# A Minibinder for an LprI-like Protein from Hydrogenophaga

The target is the lysozyme inhibitor LprI-like N-terminal domain-containing protein from Hydrogenophaga.

Target sequence: MKPIRIALLALSLGAASCATTASETPEAPPPLGLLESKTYLDCMKKANGRVEQAPCIQKELAWQKDQLNQLYEALARQLNESQRAELTKSQNAWKTFIEQEGTLAQSVYDPQGLDMGVDENEIRWTAQRRQQLQRHLTITRLGK

Starting binder sequence: MSPKVLRLKRRLPMNTDDPDDLAAIRETHAEADAEGIDDAEEIISRLPEHLQAQARSLLATIEAEEALF

Structure prediction before any mutation:
Amino acid sequence: MKPIRIALLALSLGAASCATTASETPEAPPPLGLLESKTYLDCMKKANGRVEQAPCIQKELAWQKDQLNQLYEALARQLNESQRAELTKSQNAWKTFIEQEGTLAQSVYDPQGLDMGVDENEIRWTAQRRQQLQRHLTITRLGK
Amino acid sequence: MSPKVLRLKRRLPMNTDDPDDLAAIRETHAEADAEGIDDAEEIISRLPEHLQAQARSLLATIEAEEALF
């Protein structure tokens, strides 16, 4: 019986993904590090209690969603029709995840709606989605 | 419960630390739940009048988020 040596080729593909050396140019998308804006982080640092934090969170959510939408539109303009259909599906799945996770989190954390952690998580998830779309846009532009 | 109503329920109390306003918001959502109301405009219309403007402003923000992509 012949051993499954073909799986080693799949590992080499995985290794190629993992073998990205540090700090090569053009760069991979930014890491999932500091994703929130400095304005937001400074706003939250100064805020005393939820009433002062709520404007910080609302402003950052709006900014993150606007930035994500700009990346989505920029990417869509670079894609052909078939690729745009896949982008639309991917984005709709992401929206559904955010909505359903927000529902779950609200039911678990504080049913009275006073826990800002749900909205703070949405800021972080939106920033992460921006990084994903930026990577797609960068790769697409390089292949032109 | 619709994502729009969930977000309204979660975010509207953040705009005040007045205990009477918080209680009114809580009571309005409890009444809507008991009546099976899942429409954000209907819920807002049941809030004390002085809270309705900020609730509508918040709803507009939520709807703008939903309209993206």
């Amino acid at each position: 019986m012949k051993p499954i040596r073909i799986a080693l080729l799949a590992l080499s593909l995985g290794a190629a993904s993992c073998a990205t050396t540090a700090s090569e140019t053009p760069e991979a998308p930014p890491p999932l590090g500091l994703l929130e804006s400095k304005t937001y982080l400074d706003c939250m640092k100064k805020a005393n209690g939820r009433v002062e934090q709520a404007p910080c969170i609302q402003k950052e959510l709006a900014w993150q969603k606007d930035q994500l939408n700009q990346l989505y539109e920029a990417l869509a303009r670079q894609l052909n029709e078939s690729q745009r259909a896949e982008l639309t599906k991917s984005q709709n799945a992401w929206k559904t995840f955010i909505e359903q996770e927000g529902t779950l989190a609200q039911s678990v954390y504080d049913p009275q709606g006073l826990d800002m952690g749900v909205d703070e998580n949405e800021i972080r998830w939106t920033a992460q989605r921006r990084q994903q779309l930026q990577r797609h846009l960068t790769i697409t532009r390089l292949g032109k | 419960m619709s994502p729009k109503v969930l977000r309204l329920k979660r975010r509207l109390p953040m705009n005040t630390d007045d205990p009477d306003d918080l209680a009114a918001i809580r009571e309005t959502h409890a009444e809507a739940d008991a009546e099976g109301i899942d429409d954000a405009e209907e819920i807002i219309s049941r809030l004390p009048e002085h809270l309705q403007a900020q609730a509508r402003s918040l709803l507009a923000t939520i709807e703008a988020e939903e309209a993206l992509f």

All structures and binding effects described here are predicted by computation, not measured in a laboratory.

## Helix 1 and the flanking contacts

The R7→H/R26→L mutant is predicted to bind the target worse than the starting design, which is the initial reference. In that design, binder R7 on helix 1 forms a salt bridge with target E122, and binder R26 on helix 2 hydrogen-bonds to target Q112. The mutant cannot be placed reliably. Histidine is mostly uncharged and a leucine side chain cannot hydrogen-bond, so either mutation could be responsible.

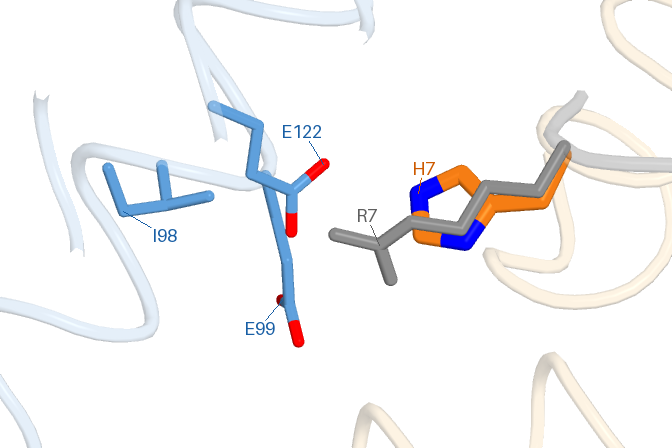
R7→H is overlaid on the reference pose, with the old side chain gray, the new one orange and target I98, E99 and E122 blue. Only one of the repeated predictions is pictured each time, with dashes for its possible hydrogen bonds; the description keeps to bonds found in a majority of the models.

If the binder takes on R11→W, its engagement with the target will likely be preserved. On helix 1, arginine's salt bridges to target D119 and E122 give way to tryptophan's hydrogen bond to D119 and packing against target Q58. Contacts at the binder's C terminus also shift. The exchange appears roughly even, and the reference stays.

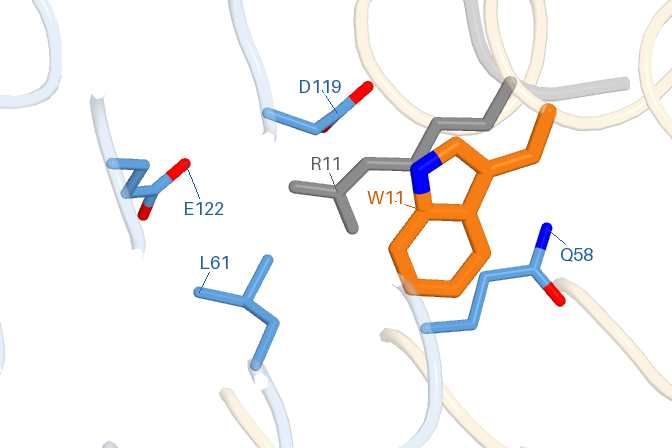
R11→W is shown beside target Q58, L61, D119 and E122.

For P3→R/L68→R, the prediction is weakened binding relative to the reference. Binder P3, early in helix 1, rests against target E99, while binder L68 in the C-terminal tail lies against target K65 and N69. An arginine near that lysine might be repelled, but the mutant's pose is uncertain and the mutations cannot be separated.

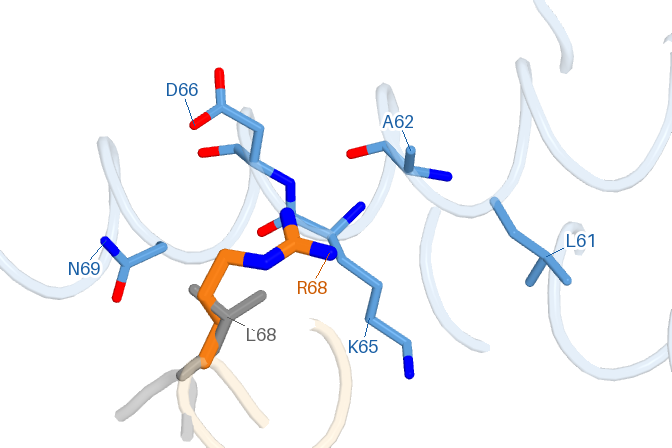
Binder L68→R is overlaid on the reference pose near target K65, D66 and N69.

The R10→K mutant is expected to bind the target worse. Binder R10 on helix 1 forms a salt bridge with target D119, hydrogen-bonds to target Q106 and packs against target Q106 and V118. No dependable pose emerges for the mutant. Since lysine keeps the charge, the site probably also needs arginine's reach and its flat, hydrogen-bonding guanidinium group.

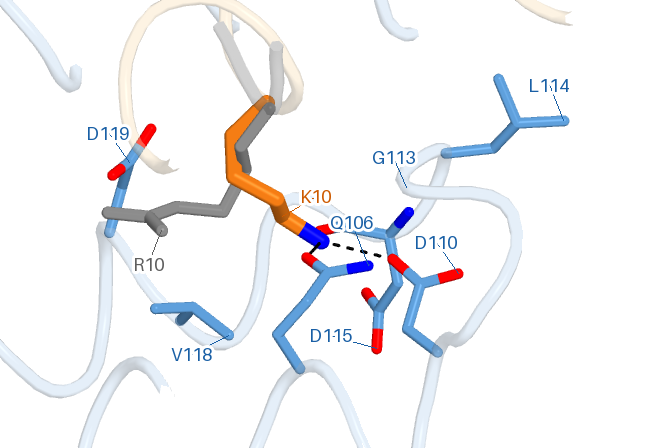
R10→K is shown among target residues including Q106, G113, V118 and D119.

With K9→T, the binder will likely engage the target about as well as before. Binder K9 on helix 1 only grazes target Q106, so there may be little to lose, although the mutant's placement is too uncertain to confirm this. The mutation is not kept.

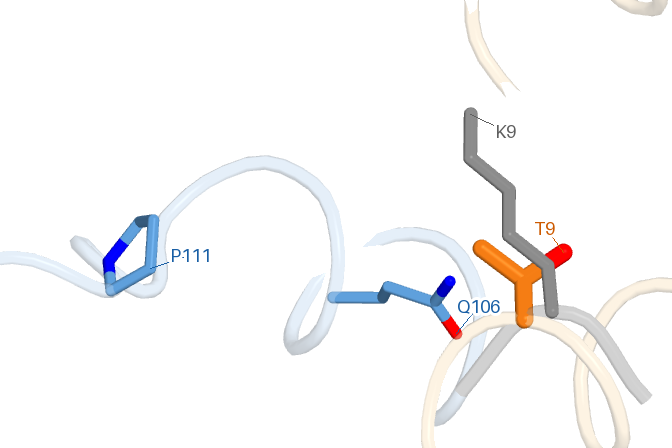
K9→T is shown near target Q106 and P111.

For D17→W, predicted binding is weaker than that of the reference. Binder D17 sits in the loop after helix 1, against target V51. A bulky indole may fit poorly where a small acidic side chain does well, but no reliable mutant pose is available to check this.

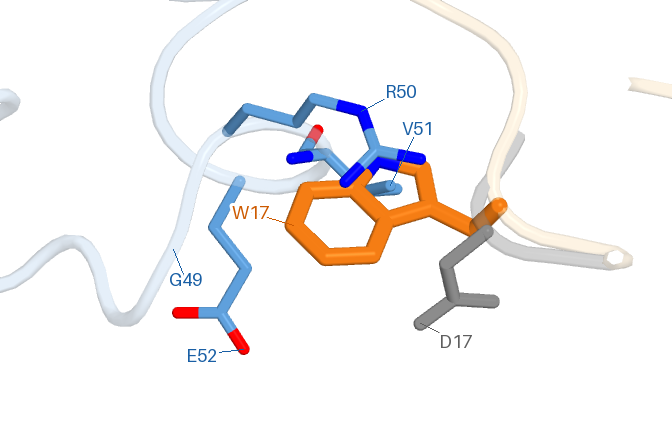
D17→W is overlaid on the reference pose beside target G49, R50, V51 and E52.

The P3→F/R11→W mutant is predicted to bind the target better. Binder F3 lies against target E99, as proline does. Binder W11 gives up arginine's salt bridges, packs against target Q58, L61 and D119, and hydrogen-bonds to D119. Binder E65 and F69 also gain packing on target A62 and K65, respectively. Because R11→W alone is neutral, the larger surface of F3 probably supplies the gain, by itself or together with W11. Both mutations enter the reference.

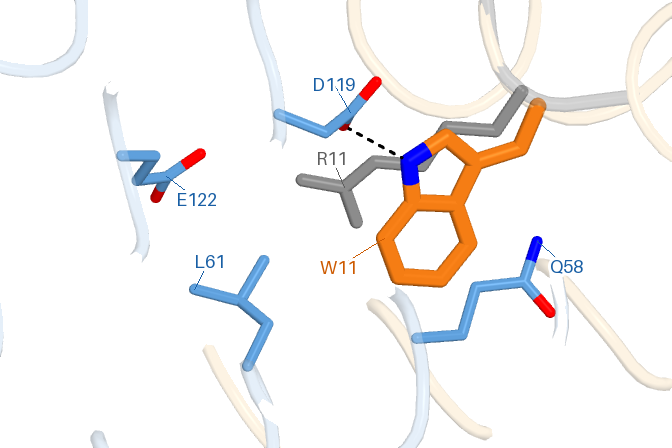
R11→W is shown with target Q58, L61, D119 and E122.

## The helical face toward target E99, D119 and E122

If the binder takes on R7→L/L68→Y, its engagement will likely be severely impaired. Leucine cannot keep the salt bridge from binder position 7 to target E122, and tyrosine puts a larger ring into the tail beside target K65 and N69. Either could do the damage, and the mutant has no trustworthy pose to help decide.

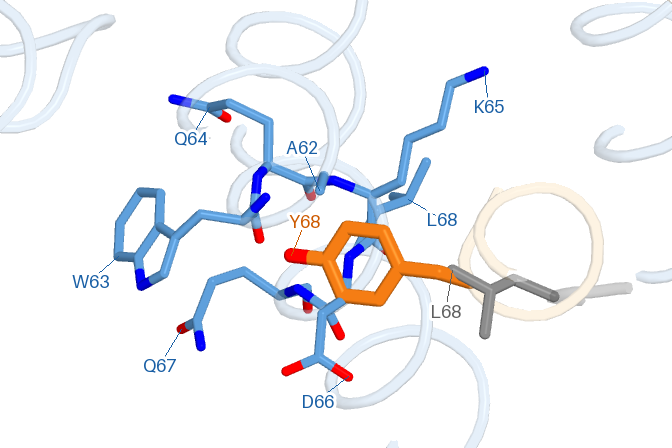
Binder L68→Y is overlaid on the reference pose near target A62, K65 and D66.

For F3→I/R7→D, the prediction is greatly weakened binding. Isoleucine removes the ring that meets target E99, and aspartate puts a negative charge where arginine pairs with target E122. Repulsion is a plausible cause, though the pose is unresolved and neither mutation is tested alone.

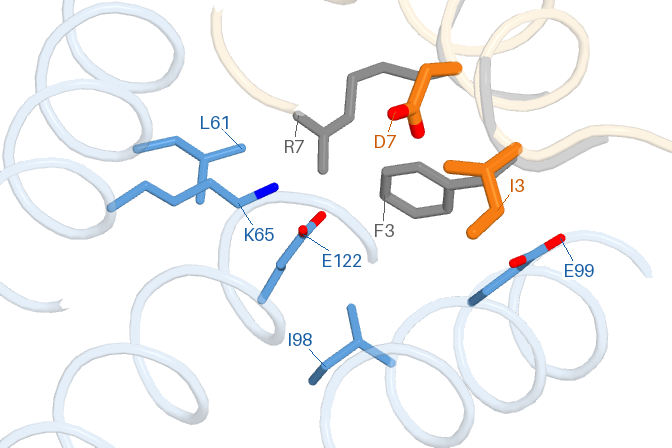
R7→D and F3→I are overlaid on the reference pose near target K65, I98, E99 and E122.

The W11→H/E65→Y mutant is expected to bind far worse. In the reference, binder W11 spans target Q58, L61 and D119, while binder E65 on helix 4 lies against target A62 and K65. The mutant cannot be positioned with confidence. Histidine may be too small to cover tryptophan's site, and the tyrosine may contribute as well.

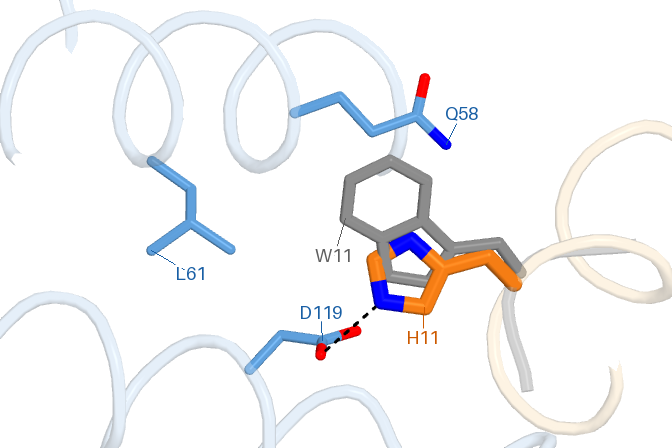
W11→H is shown beside target Q58, L61 and D119.

With F3→E/M14→D, engagement will likely be much poorer. Binder F3 touches target E99, and binder M14, late in helix 1, packs against target A54 and M116. The new contacts are uncertain, but both mutations look costly: one sets an acid beside an acid, and the other brings a charge onto a nonpolar patch.

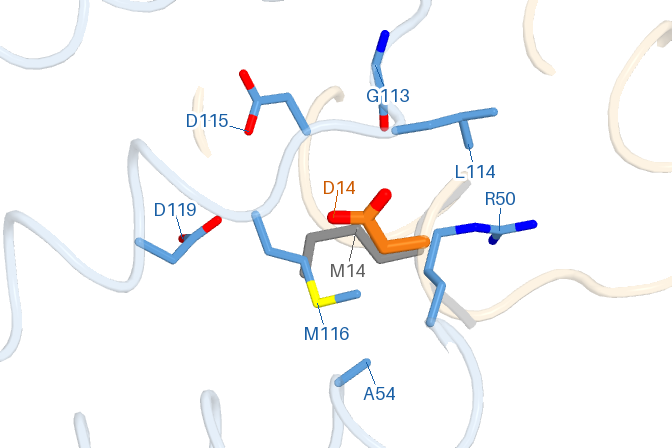
M14→D is overlaid on the reference pose near target A54, D115, M116 and D119.

## The end of helix 1 and the target loop at Q112

For W11→K/P13→E, predicted binding falls far below that of the reference. Lysine removes the indole that covers target Q58, L61 and D119. Binder P13, near the end of helix 1, makes a backbone hydrogen bond to target R50. Without a credible mutant pose, the lost aromatic packing is only a candidate explanation, as is the added negative charge.

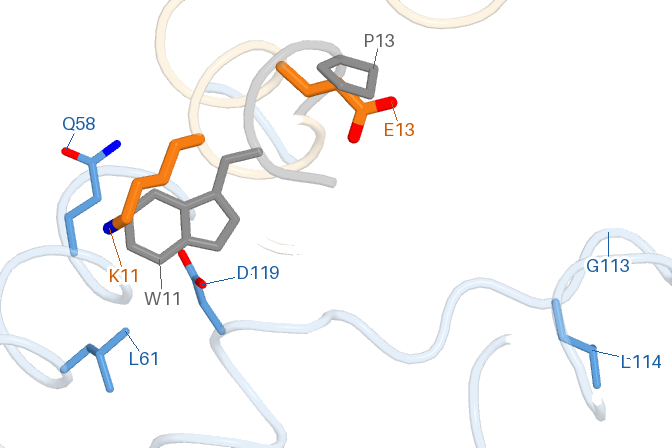
W11→K and P13→E are shown with target Q58, L61, G113, L114 and D119.

The P13→Q mutant is predicted to bind the target better. In place of proline's backbone bond to target R50, the model shows glutamine hydrogen-bonding to the backbone of target Q112 and G113. Binder M14 gains packing on target L114, and binder F3 on target V118. A neutral amide can satisfy the exposed backbone groups of a loop, which probably explains the gain. Q13 joins the reference.

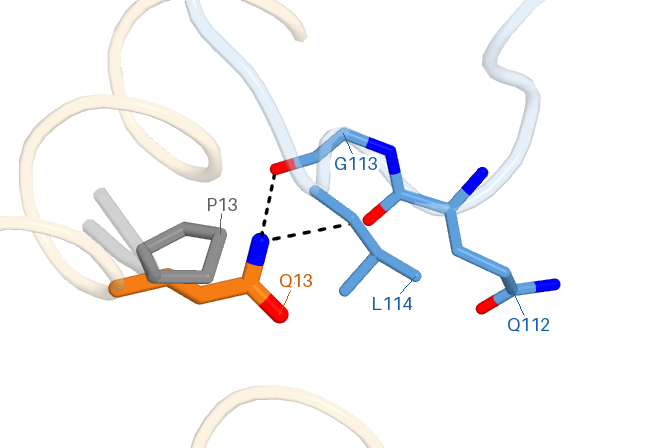
P13→Q is shown beside target Q112, G113 and L114.

## Around target K65 and within the binder's scaffold

If the binder takes on E65→F, its engagement will likely be preserved. This helix 4 position loses its salt bridge to target K65, still packs against target A62 and K65, and now reaches target L61. Binder W11 gains packing on target D119, but binder F69 loses contact with target K65 and W94 and its backbone bond to target N69. Gains and losses seem to cancel, and E65 stays.

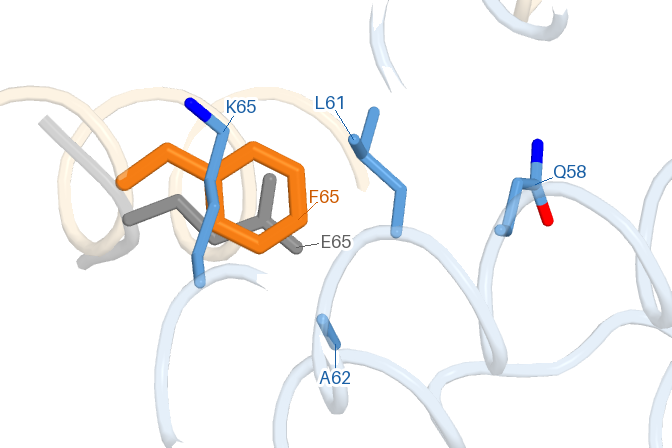
E65→F is shown near target Q58, L61, A62 and K65, with the old binder overlaid on the new pose.

For R7→K/N15→Y, the prediction is improved binding relative to the reference. Binder K7 keeps the salt bridge to target E122, loses the one to target D119 and remains near the like charge of target K65. At the end of helix 1, binder N15 only brushes target Q58, and Y15 makes no persistent contact. Binder F3 shifts from target V118 to E122, while binder E65 lets go of target K65. These contacts do not clearly explain the gain. Both mutations are carried forward.

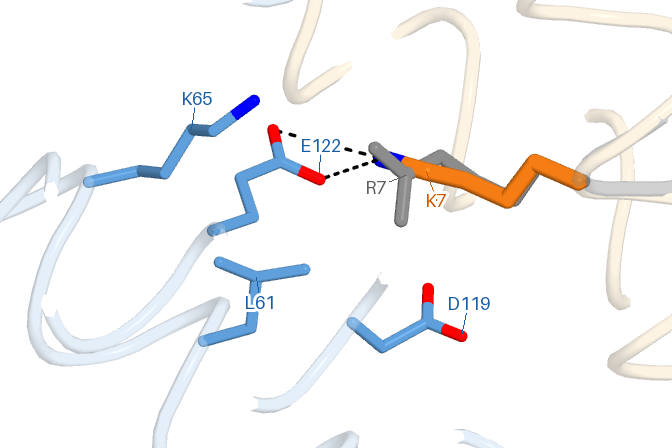
R7→K is shown with target L61, K65, D119 and E122.

The H29→F/Q54→K mutant is expected to bind the target better. Binder positions 29 on helix 2 and 54 on helix 4 have no lasting contact with the target before or after, so the interface offers no explanation. An effect on the binder's own fold is possible. The pair enters the reference.

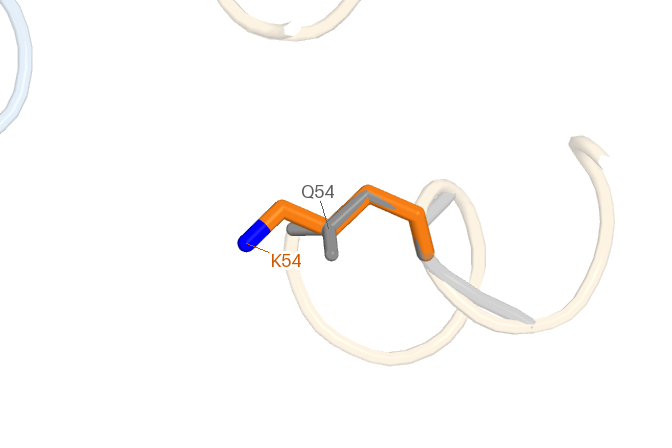
Q54→K is shown with the old binder overlaid on the new pose and no target residue close enough to draw.

## The surface from target R50 to M116

With L22→D, engagement will likely be severely impaired. Binder L22 on helix 2 scarcely reaches target R50, whereas aspartate forms a salt bridge with it. Some packing is gained elsewhere, but binder W11 loses its packing on target M116 and D119, and binder Q13 loses its bond to the backbone of target Q112. The new pair may pull helix 1 out of position, or leucine may support the binder's fold.

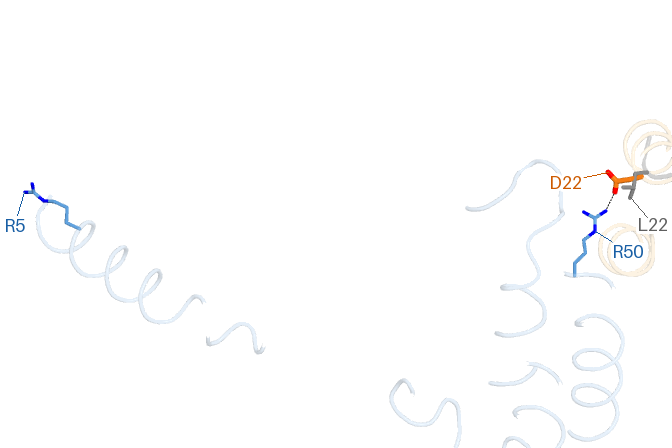
L22→D is shown with target R5 and R50.

For Q13→M/Y15→R, predicted binding is greatly weakened relative to the reference. Binder M13 keeps a backbone bond to target R50 and touches target L114, but loses glutamine's hydrogen bonds to target Q112 and G113. Where binder Y15 merely skims target V51, R15 packs against target P55 and hydrogen-bonds to target Q58. Binder W11 and M14 both lose packing. The new contacts apparently cannot make up for a looser grip on the target loop, though neither mutation is isolated.

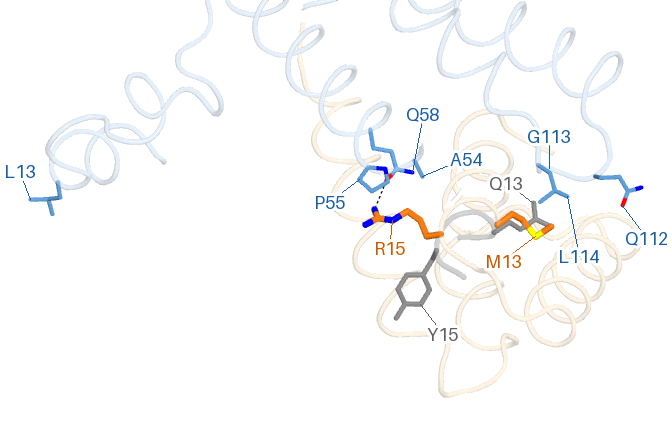
Q13→M and Y15→R are shown with target residues including P55, Q58, Q112, G113 and L114.

The W11→L mutant is predicted to bind far worse. Binder W11 packs against target Q58, M116 and D119 and hydrogen-bonds to D119, while leucine retains only the Q58 contact. Hydrophobicity alone seems insufficient here, since leucine lacks both the breadth of the indole and its NH donor.

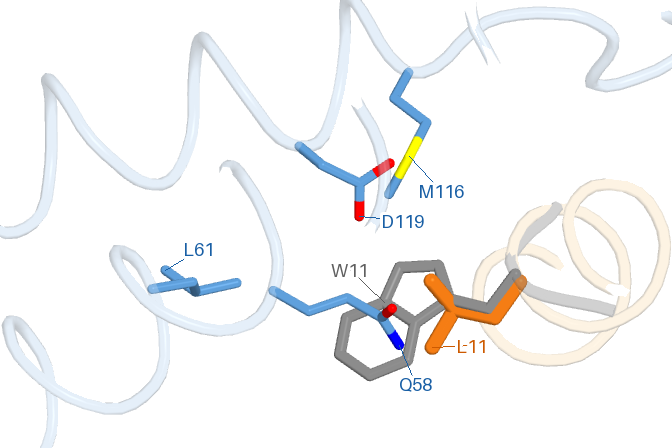
W11→L is shown beside target Q58, L61, M116 and D119.

## The whole interface

The best design carries P3→F/R7→K/R11→W/P13→Q/N15→Y/H29→F/Q54→K. It is predicted to bind far better than the starting design, and its interface is modelled with confidence.

Final binder sequence: MSFKVLKLKRWLQMYTDDPDDLAAIRETFAEADAEGIDDAEEIISRLPEHLQAKARSLLATIEAEEALF

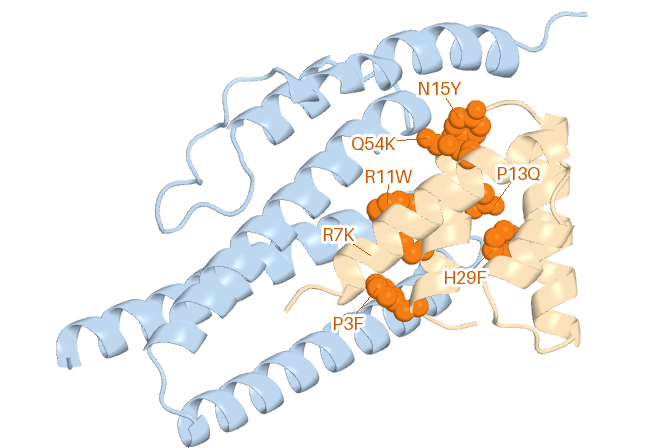
The final complex is shown with the target pale blue, the binder pale orange and the side chains that differ from the start as orange spheres.

The predictions favor a binder whose helix 1 brings positive charge to the target's acids: lysine or arginine at position 7 for target E122, and arginine at position 10 for target D119 and Q106. They also favor an aromatic pair, with binder F3 against target E99, G102 and E122, and binder W11 spanning target Q58 and M116 while hydrogen-bonding to D119. At the target loop, the preferred design offers a neutral amide, Q13, to the backbone of target Q112 and G113, and a nonpolar M14 to target L114 and M116. Its hydrophobic tail completes the interface, with binder L68 on target K65 and N69, and binder F69, never varied, among target Y72, W94 and K95.

The predictions disfavor lysine at binder position 10, leucine at 11, tryptophan at 17 and aspartate at 22, even though that aspartate adds a salt bridge. Less directly, the double mutants argue against removing the positive charge at 7, placing acids at 3, 13 or 14, and putting arginine or tyrosine at 68.